The binder covers a largely helical surface on a cache domain-containing protein from Campylobacter hyointestinalis. Phenylalanine, leucine and isoleucine side chains make much of this patch hydrophobic, with polar and charged groups set among them. The binder is a helical minibinder of 70 residues.

Target sequence: MQEWLENKKTSLKFISLLVSNFDHTKEQNTIQDILIRSQQIANFSSTYVGYENNTMLSSRLFQSPKDYAPTQRPWYINTVLQNGIYITKPYLDVGLKIQVISICQSIKRENELQGVICGVISFESIKK

Starting binder: LTKEEIKTLFSLLVNYVLRDSGRGDSSLRDRVRAIIDDIFAEEPDVESLSSALSRFFARFLEFLRREELS

The two are predicted to dock like this:
């Protein structure tokens, strides 16, 4: 259990580092591609990022409300306060309709916060 | 996060993209590996390495898309 969790943390750190090199106002398509590929290589159920300007990107077709504000969500706020890896409590994922957790990390460029990236892990894969 | 972990994860990422594209013949795979090896030999720290790998990856994706669009 701890070994697979450490692998997820390492993968998330790598993805965060890679994404941090792209401009989230101009290069969203490239960031989207990275989210999709990172989901596949790291075996997350989905990956998503919320940016300081409240832009939301996901490896899946995410239907956020038009006024959805990532910077005001618990997963974003707690990740920033944790200053490291943050793991959510179990919740029901609307799209997958199963119990999941998210593992999250801040995205920083030159020590400046850009946003928060998360990978979703199904609760069923954790139990088995 | 070590340079070895970055190399392993980035190599998996690139290999997955090559397999998905259907254009991952041995010649292209060898050239991509050589470029990655050169980046790792030339970049002095994790941040410069990350930047170089990211820009290579963006160009690599664009290269693959051009054959499909033309």
């Amino acid at each position: 259990m701890q070994e697979w969790l450490e692998n997820k943390k390492t993968s998330l750190k790598f993805i965060s580092l890679l994404v941090s090199n792209f401009d989230h106002t101009k290069e969203q398509n490239t960031i989207q591609d990275i989210l999709i590929r990172s989901q596949q290589i790291a075996n997350f159920s989905s990956t998503y990022v919320g940016y300081e300007n409240n832009t939301m990107l996901s490896s899946r077709l995410f239907q956020s409300p038009k006024d959805y504000a990532p910077t005001q969500r618990p997963w974003y706020i707690n990740t920033v306060l944790q200053n490291g890896i943050y793991i959510t409590k179990p919740y029901l994922d609307v799209g997958l309709k199963i119990q999941v957790i998210s593992i999250c990390q801040s995205i920083k460029r030159e020590n400046e916060l850009q946003g928060v990236i998360c990978g979703v892990i199904s609760f069923e894969s954790i139990k088995k | 996060l070590t340079k070895e972990e970055i190399k392993t994860l980035f190599s998996l990422l690139v290999n997955y993209v090559l397999r998905d594209s259907g254009r991952g013949d041995s010649s292209l795979r060898d050239r991509v590996r050589a470029i990655i090896d050169d980046i790792f030999a030339e970049e002095p720290d994790v941040e410069s390495l990350s930047s170089a790998l990211s820009r290579f990856f963006a160009r690599f994706l664009e290269f693959l898309r051009r054959e499909e669009l033309s």

The binder's N-terminal loop and helix 1 gather Leu1, Leu9 and Phe10 around target Phe14. Further along, binder Leu13, Tyr16, Val17 and Asp20 cover target Arg37, Gln40 and Ile41. Helix 3 runs from binder Ser50 and Ser54, beside target Asn21, through Phe57 on target Ile34, to Arg65 at target Asp33.

Structures and outcomes alike are computed, not measured, so every verdict on binding is a prediction from a modeled interface. Each step makes one or more swaps in the working design, the best binder so far, and is judged against it.

## Step 1: L1V and E5K

Together, L1V and E5K are predicted to be harmful. Binder Leu1 lies against target Lys13 and Phe14, and Glu5 in helix 1 meets target Thr10, but the variant cannot be placed reliably. Valine may lack the reach, or the new lysine may be repelled by target Lys13. The starting design stays.

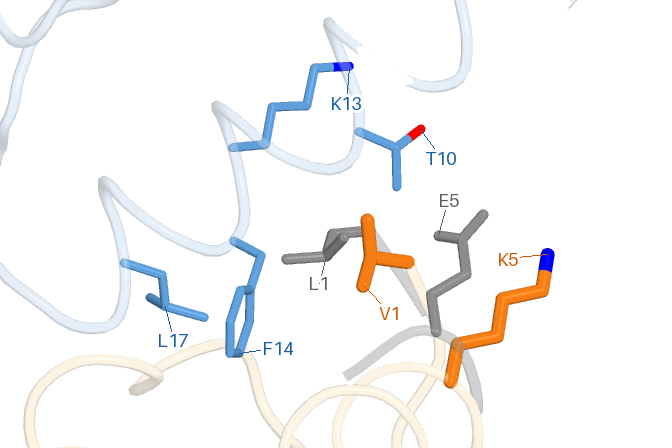
L1V and E5K laid onto the earlier pose, with old side chains in gray, new ones in orange, and target Thr10, Lys13, Phe14 and Leu17 in blue. Each close-up shows one of several predicted models, with close polar atoms joined by dashes; the text follows the consensus of the predictions, so the two can differ.

## Step 2: R55L

With R55L, predicted affinity decreases sharply. Binder Arg55, in helix 3, has no persistent partner on the target, yet the leucine variant has no dependable binding mode. The contacts do not explain this, and the arginine is kept.

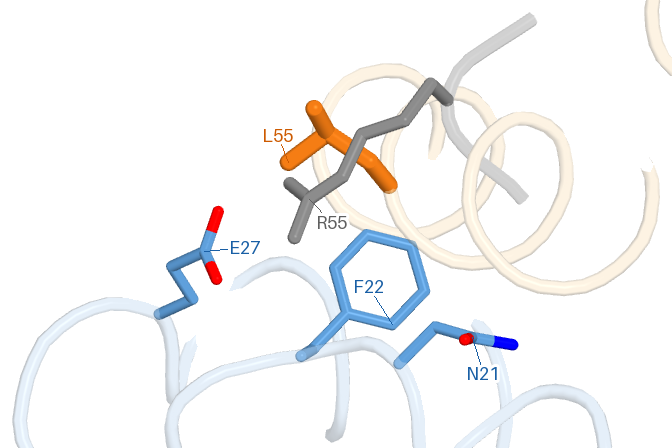
R55L overlaid on the earlier pose, near target Asn21, Phe22 and Glu27.

## Step 3: L13R

The L13R variant is predicted to bind far more weakly and is dropped. Binder Leu13, in helix 1, rests against target Arg37 and Ile41; with arginine there, the docking becomes uncertain. A positive charge is probably unwelcome between a hydrophobic side chain and another arginine.

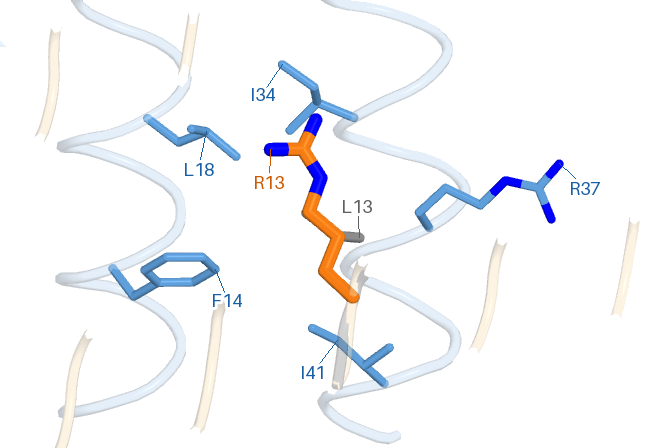
L13R on the earlier pose, among target Phe14, Leu18, Ile34, Arg37 and Ile41.

## Step 4: E62R

E62R is expected to enhance affinity, and it enters the working design. Neither glutamate nor arginine at this helix 3 position holds a lasting contact with the target, although elsewhere binder Leu9 now reaches target Thr10. The charge reversal could act through longer-range electrostatics or a small shift of the helices, but no direct contact accounts for the gain.

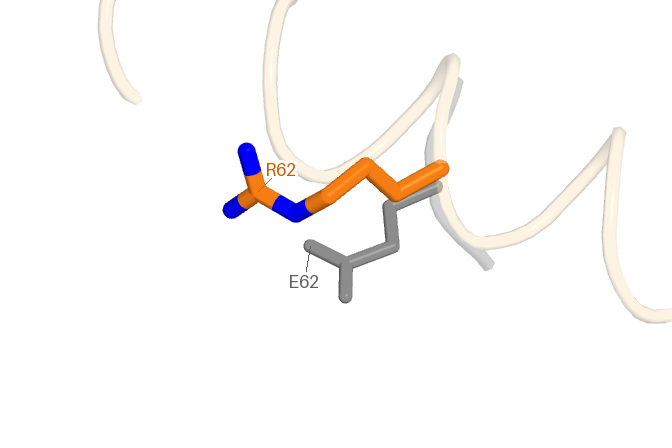
E62R, with no target residue near enough to be drawn.

## Step 5: L9F, L13I and D20Y

Combining L9F, L13I and D20Y is predicted to be very harmful, and none is retained. Along helix 1, binder Leu9 touches target Thr10 and Phe14, Leu13 spans target Phe14, Arg37 and Ile41, and Asp20 forms a salt bridge with target Arg37. No convincing complex emerges for the variant. Added bulk and the lost charge pair are both plausible causes.

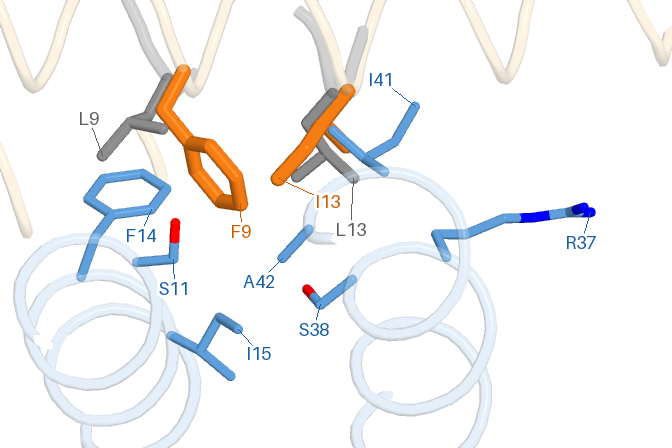
L9F and L13I, with target residues including Phe14, Arg37 and Ile41.

## Step 6: L1I and L9F

After L1I and L9F, predicted affinity decreases, so both leucines stay. Binder Ile1 keeps target Phe14 but trades Lys13 for Thr10. Binder Phe9 also keeps target Phe14, leaving Thr10 for Ser11, Ile15 and Ile41. Meanwhile, the backbone of binder Ser50 loses its hydrogen bond to target Asn21. The ring reaches more surface, but the pair may disturb the seating of helix 3.

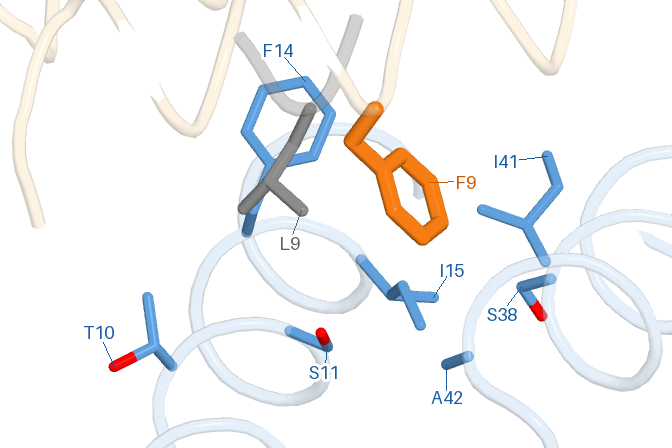
L9F beside target Thr10, Ser11, Phe14, Ile15 and Ile41.

## Step 7: L1A and L9V

L1A with L9V is expected to reduce affinity greatly, and the pair is discarded. Between them, the binder's leucines cover target Thr10, Lys13 and Phe14, whereas the trimmed variant has no well-defined position. The shorter side chains probably leave the ring of target Phe14 less well buried.

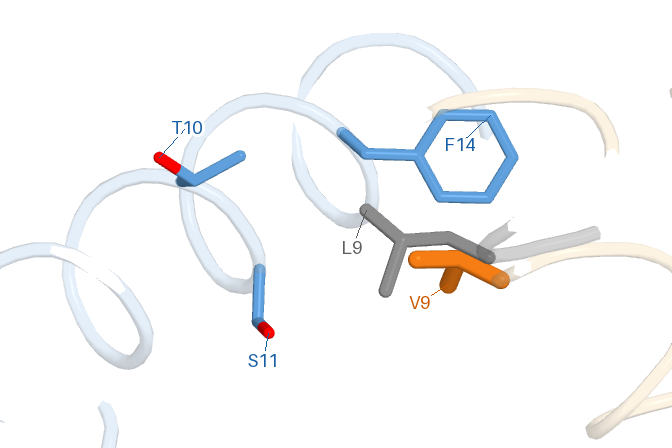
L9V next to target Thr10, Ser11 and Phe14.

## Step 8: Y16M and F57H

A binder carrying Y16M and F57H is predicted to bind much more weakly. Its Tyr16, in helix 1, normally lies across target Gln40 and Ile41, and its Phe57, in helix 3, against target Ile34. After the swaps, the arrangement is unresolved. Flexible methionine and smaller, more polar histidine could each be a poor substitute for a broad ring. Neither is adopted.

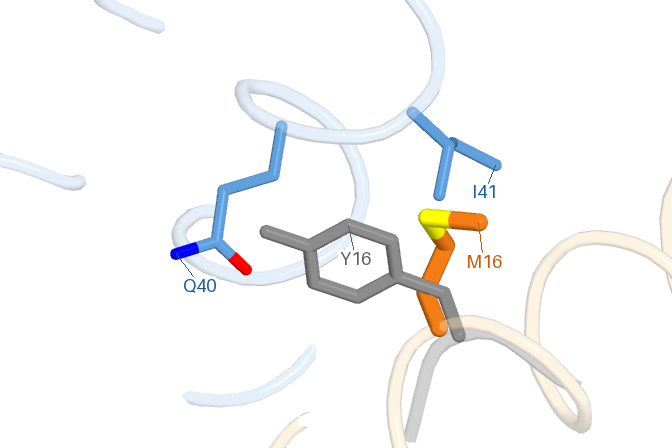
Y16M superimposed on the earlier pose, with target Gln40 and Ile41.

## Step 9: F10N, D20L and R65V

F10N, D20L and R65V bring a large decrease in predicted affinity and are set aside. They remove the binder's Phe10 ring from target Phe14, along with the salt bridges from Asp20 to target Arg37 and from Arg65 to target Asp33. The variant finds no trustworthy fit, and any of these losses could be responsible.

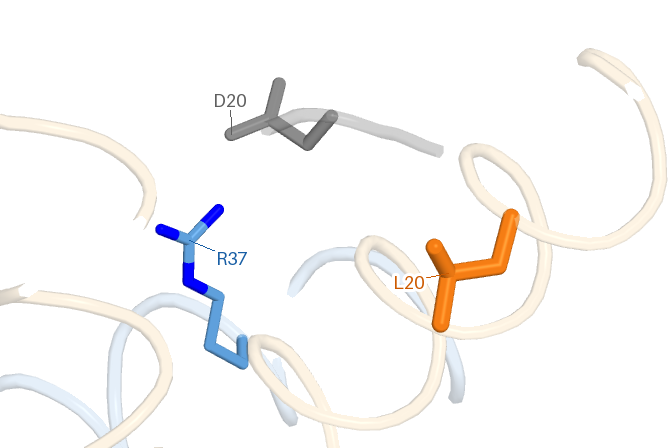
D20L laid onto the earlier pose, beside target Arg37.

## Step 10: L1T, E5T and D20Q

The set L1T, E5T and D20Q is expected to reduce affinity, leaving the working design unchanged. The binder adopts a different pose, with Thr5 against target Ile41 and Ala42, whereas Glu5 met target Thr10. Binder Thr1 and Gln20 have no consistent partners. Losing the hold on target Lys13 and Phe14, together with the salt bridge to target Arg37, may let the binder shift.

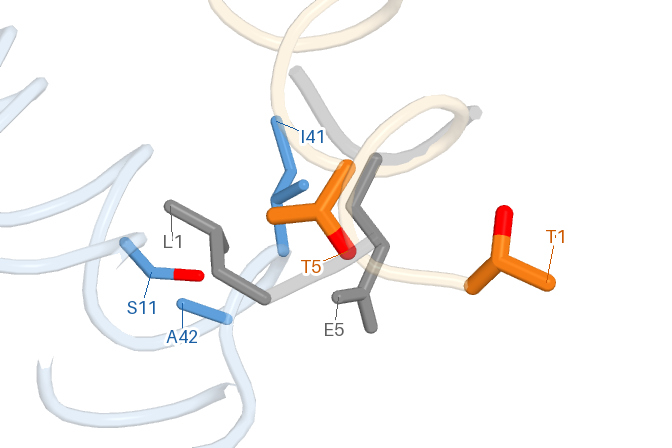
E5T and L1T with the old binder laid onto the new pose, near target Ser11, Ile41 and Ala42.

## Step 11: L61E

On its own, L61E is predicted to be strongly harmful. Binder Leu61, in helix 3, only grazes target Asp33, but the glutamate variant cannot be docked with any certainty. Repulsion between neighboring carboxylates seems likelier than the loss of so light a contact. Leucine remains.

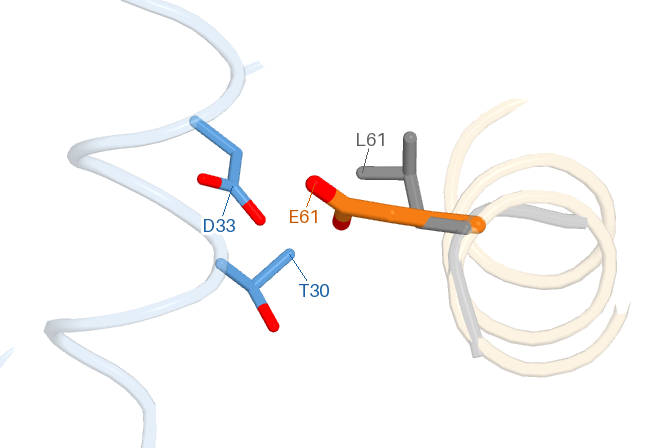
L61E on the earlier pose, with target Thr30 and Asp33.

## Step 12: E5D, D20G and F57V

Predicted affinity decreases steeply with E5D, D20G and F57V, and none goes forward. Binder Glu5 had touched target Thr10, Asp20 had paired with target Arg37, and Phe57 had covered target Ile34; the new complex is too uncertain to read. Every replacement is shorter and tends to favor a helix less, so both reach and helix stability may suffer.

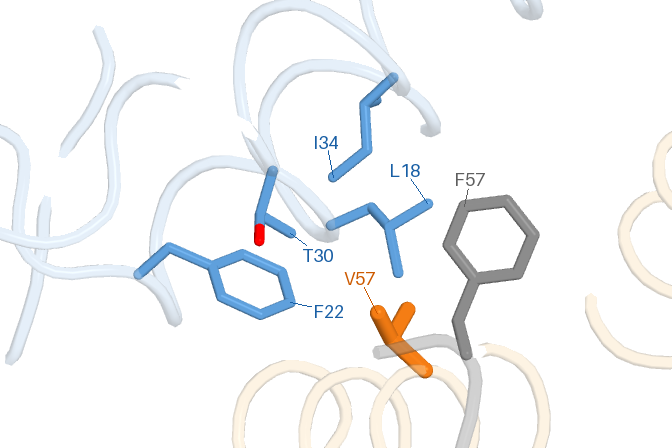
F57V overlaid on the earlier pose, among target Leu18, Phe22, Thr30 and Ile34.

## Step 13: I6V and S54I

With I6V and S54I, the design is predicted to bind far more weakly, and both are dropped. Binder Ile6, in helix 1, touches target Leu17. Binder Ser54, in helix 3, sits against target Asn21 and Phe22, hydrogen bonding to Asn21 and the backbone of target Leu18. The variant has no reliable placement. Branched isoleucine may be too bulky for so close an approach, though shortening position 6 could contribute.

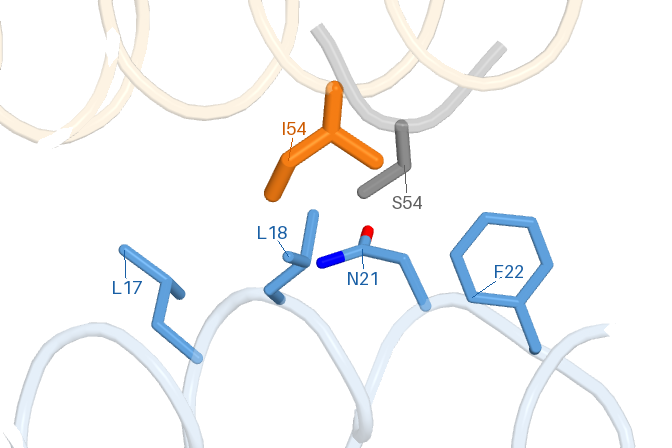
S54I with target Leu17, Leu18, Asn21 and Phe22.

## Step 14: S50A and F57Y

With S50A and F57Y, the design is predicted to bind far more tightly, and both helix 3 swaps are carried forward. Binder Tyr57 keeps its ring on target Ile34 and adds a hydrogen bond to target Asp33. Binder Ala50 still touches target Leu17 but gives up the serine's hydrogen bonds to that residue's backbone and to target Asn21.

Elsewhere, binder Asp20 gains a hydrogen bond to target Gln40, while Ser54 loses its bond to target Asn21, Ile6 leaves target Leu17, and Ala58 leaves target Phe22. The tyrosine hydroxyl is an attractive explanation, but alanine also favors a helix, and the credit cannot be divided.

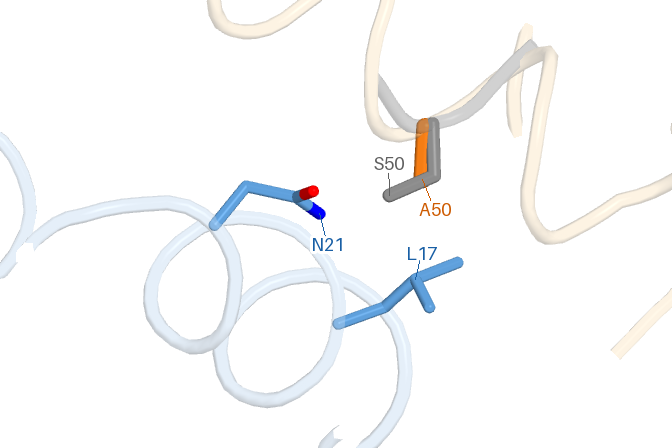
S50A beside target Leu17 and Asn21.

## Step 15: L1Y

L1Y is expected to reduce affinity substantially, so it is not kept. Binder Leu1 fits against target Lys13 and Phe14, while tyrosine leaves the binding mode in doubt. Although this residue sits in a terminal loop, its niche may not accommodate a wide, rigid ring with a polar tip.

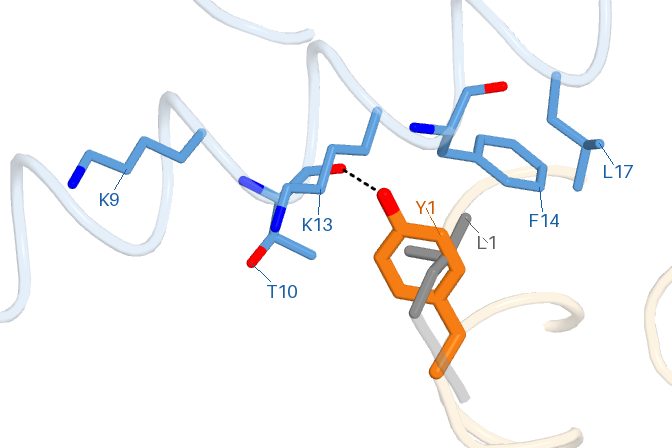
L1Y near target Lys9, Thr10, Lys13, Phe14 and Leu17.

## Step 16: L13I

L13I is predicted to be harmless, with about the same affinity, and the working design keeps leucine. Binder Leu13 now touches only target Arg37; isoleucine adds target Phe14 and Ile41. Binder Leu9 also reaches target Ile41, but Asp20 loses its hydrogen bond to target Gln40, so the changes may cancel. This suggests that L9F or D20Y mattered more in step 5, although the background differed.

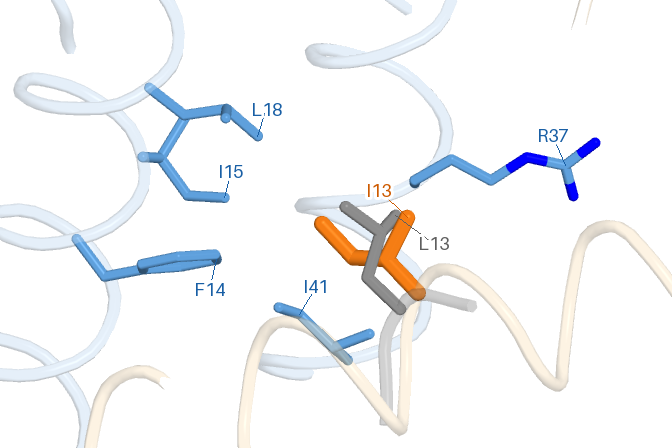
L13I among target Phe14, Ile15, Leu18, Arg37 and Ile41.

## Step 17: Y57I

Y57I decreases predicted affinity, and tyrosine stays. Binder Ile57 merely brushes target Phe22 and Ile34 and cannot hydrogen bond to target Asp33; binder Asp20 also loses its bond to target Gln40. New contacts from binder Phe10 to target Leu18 and Ala58 to target Phe22 do not compensate, nor does a salt bridge from binder Arg65 to target Asp33. Both the tyrosine's ring and its hydroxyl probably matter.

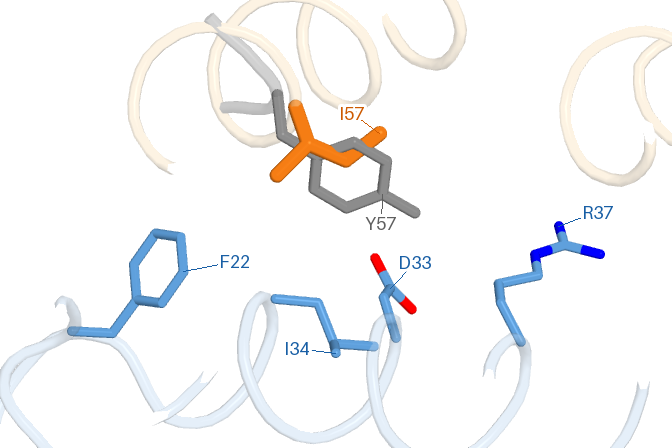
Y57I with target Phe22, Asp33, Ile34 and Arg37.

## Step 18: L1M, D30N and S54A

Together, L1M, D30N and S54A are predicted to be helpful, and all join the working design. Binder Met1 keeps the leucine's contacts with target Lys13 and Phe14. Binder position 30, in helix 2, has no regular target partner before or after. Binder Ala54 stays against target Asn21 and Phe22, without the serine's hydrogen bond to the backbone of target Leu18. Pliable methionine or small, helix-favoring alanine may improve the fit, but no swap is isolated.

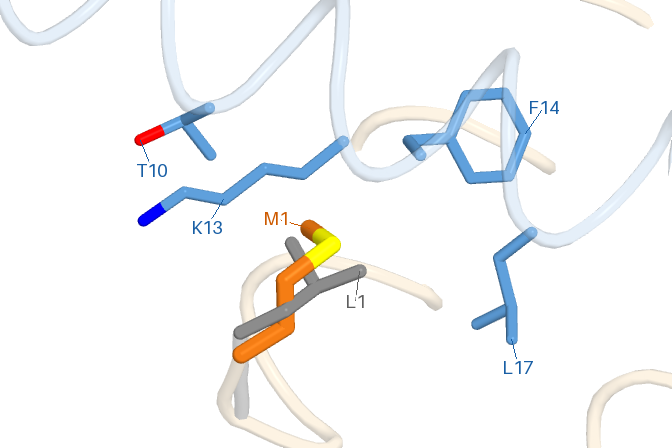
L1M beside target Thr10, Lys13, Phe14 and Leu17.

## Step 19: L9N and Y57H

L9N with Y57H produces a large decrease in predicted affinity, and neither is retained. Binder Leu9 had covered target Thr10 and Phe14, and Tyr57 had engaged target Asp33 and Ile34; the variant cannot be positioned with confidence. Polar asparagine probably suits the hydrophobic surface poorly, and histidine may lack the tyrosine's reach.

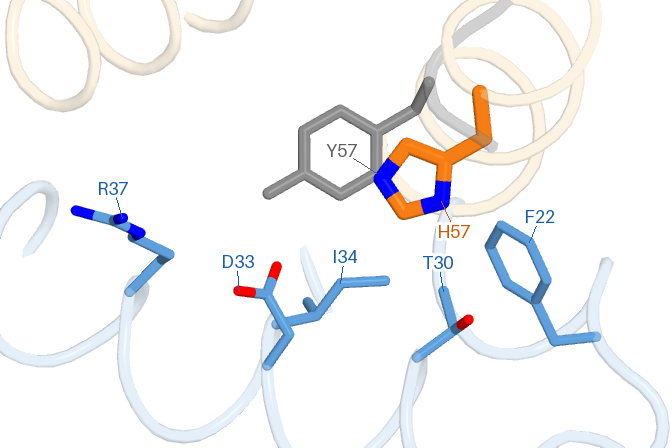
Y57H on the earlier pose, near target Phe22, Asp33, Ile34 and Arg37.

## The resulting design

The best design overall comes from step 18 and carries L1M, D30N, S50A, S54A, F57Y and E62R. It is predicted to bind far more tightly than the starting binder, and its interface is modeled with confidence.

Final binder: MTKEEIKTLFSLLVNYVLRDSGRGDSSLRNRVRAIIDDIFAEEPDVESLASALARFYARFLRFLRREELS

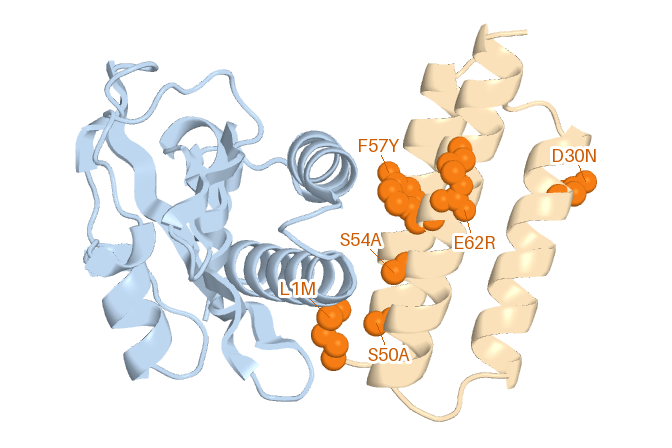
The whole final complex, with the target in pale blue, the binder in pale orange, and side chains that differ from the start as orange spheres.

## What this target wants from a binder

The predictions favor hydrophobic cover for target Phe14, supplied by binder Met1, Ile6, Leu9 and Phe10. Methionine or leucine suits position 1, while tyrosine does not. Leucine remains the choice at position 9, though its alternatives came only in combinations. Binder position 13 takes leucine or isoleucine against target Arg37. Binder Tyr16 covers target Gln40 and Ile41, and Asp20 pairs with target Arg37; both look worth keeping, again on evidence from combined swaps.

On helix 3, the predictions favor small side chains at binder positions 50 and 54, where the best design has alanines despite the hydrogen bonds serine offered. At position 57 they favor tyrosine, which can both cover target Ile34 and hydrogen bond to target Asp33. Arginine is preferred at binder positions 55 and 62, for reasons the contacts do not reveal.

The predictions argue against placing like charges together, as with binder Arg13 beside target Arg37 or binder Glu61 beside target Asp33. They also discourage smaller side chains at binder position 57 and, more tentatively, bulk at position 54 or short or polar replacements around target Phe14.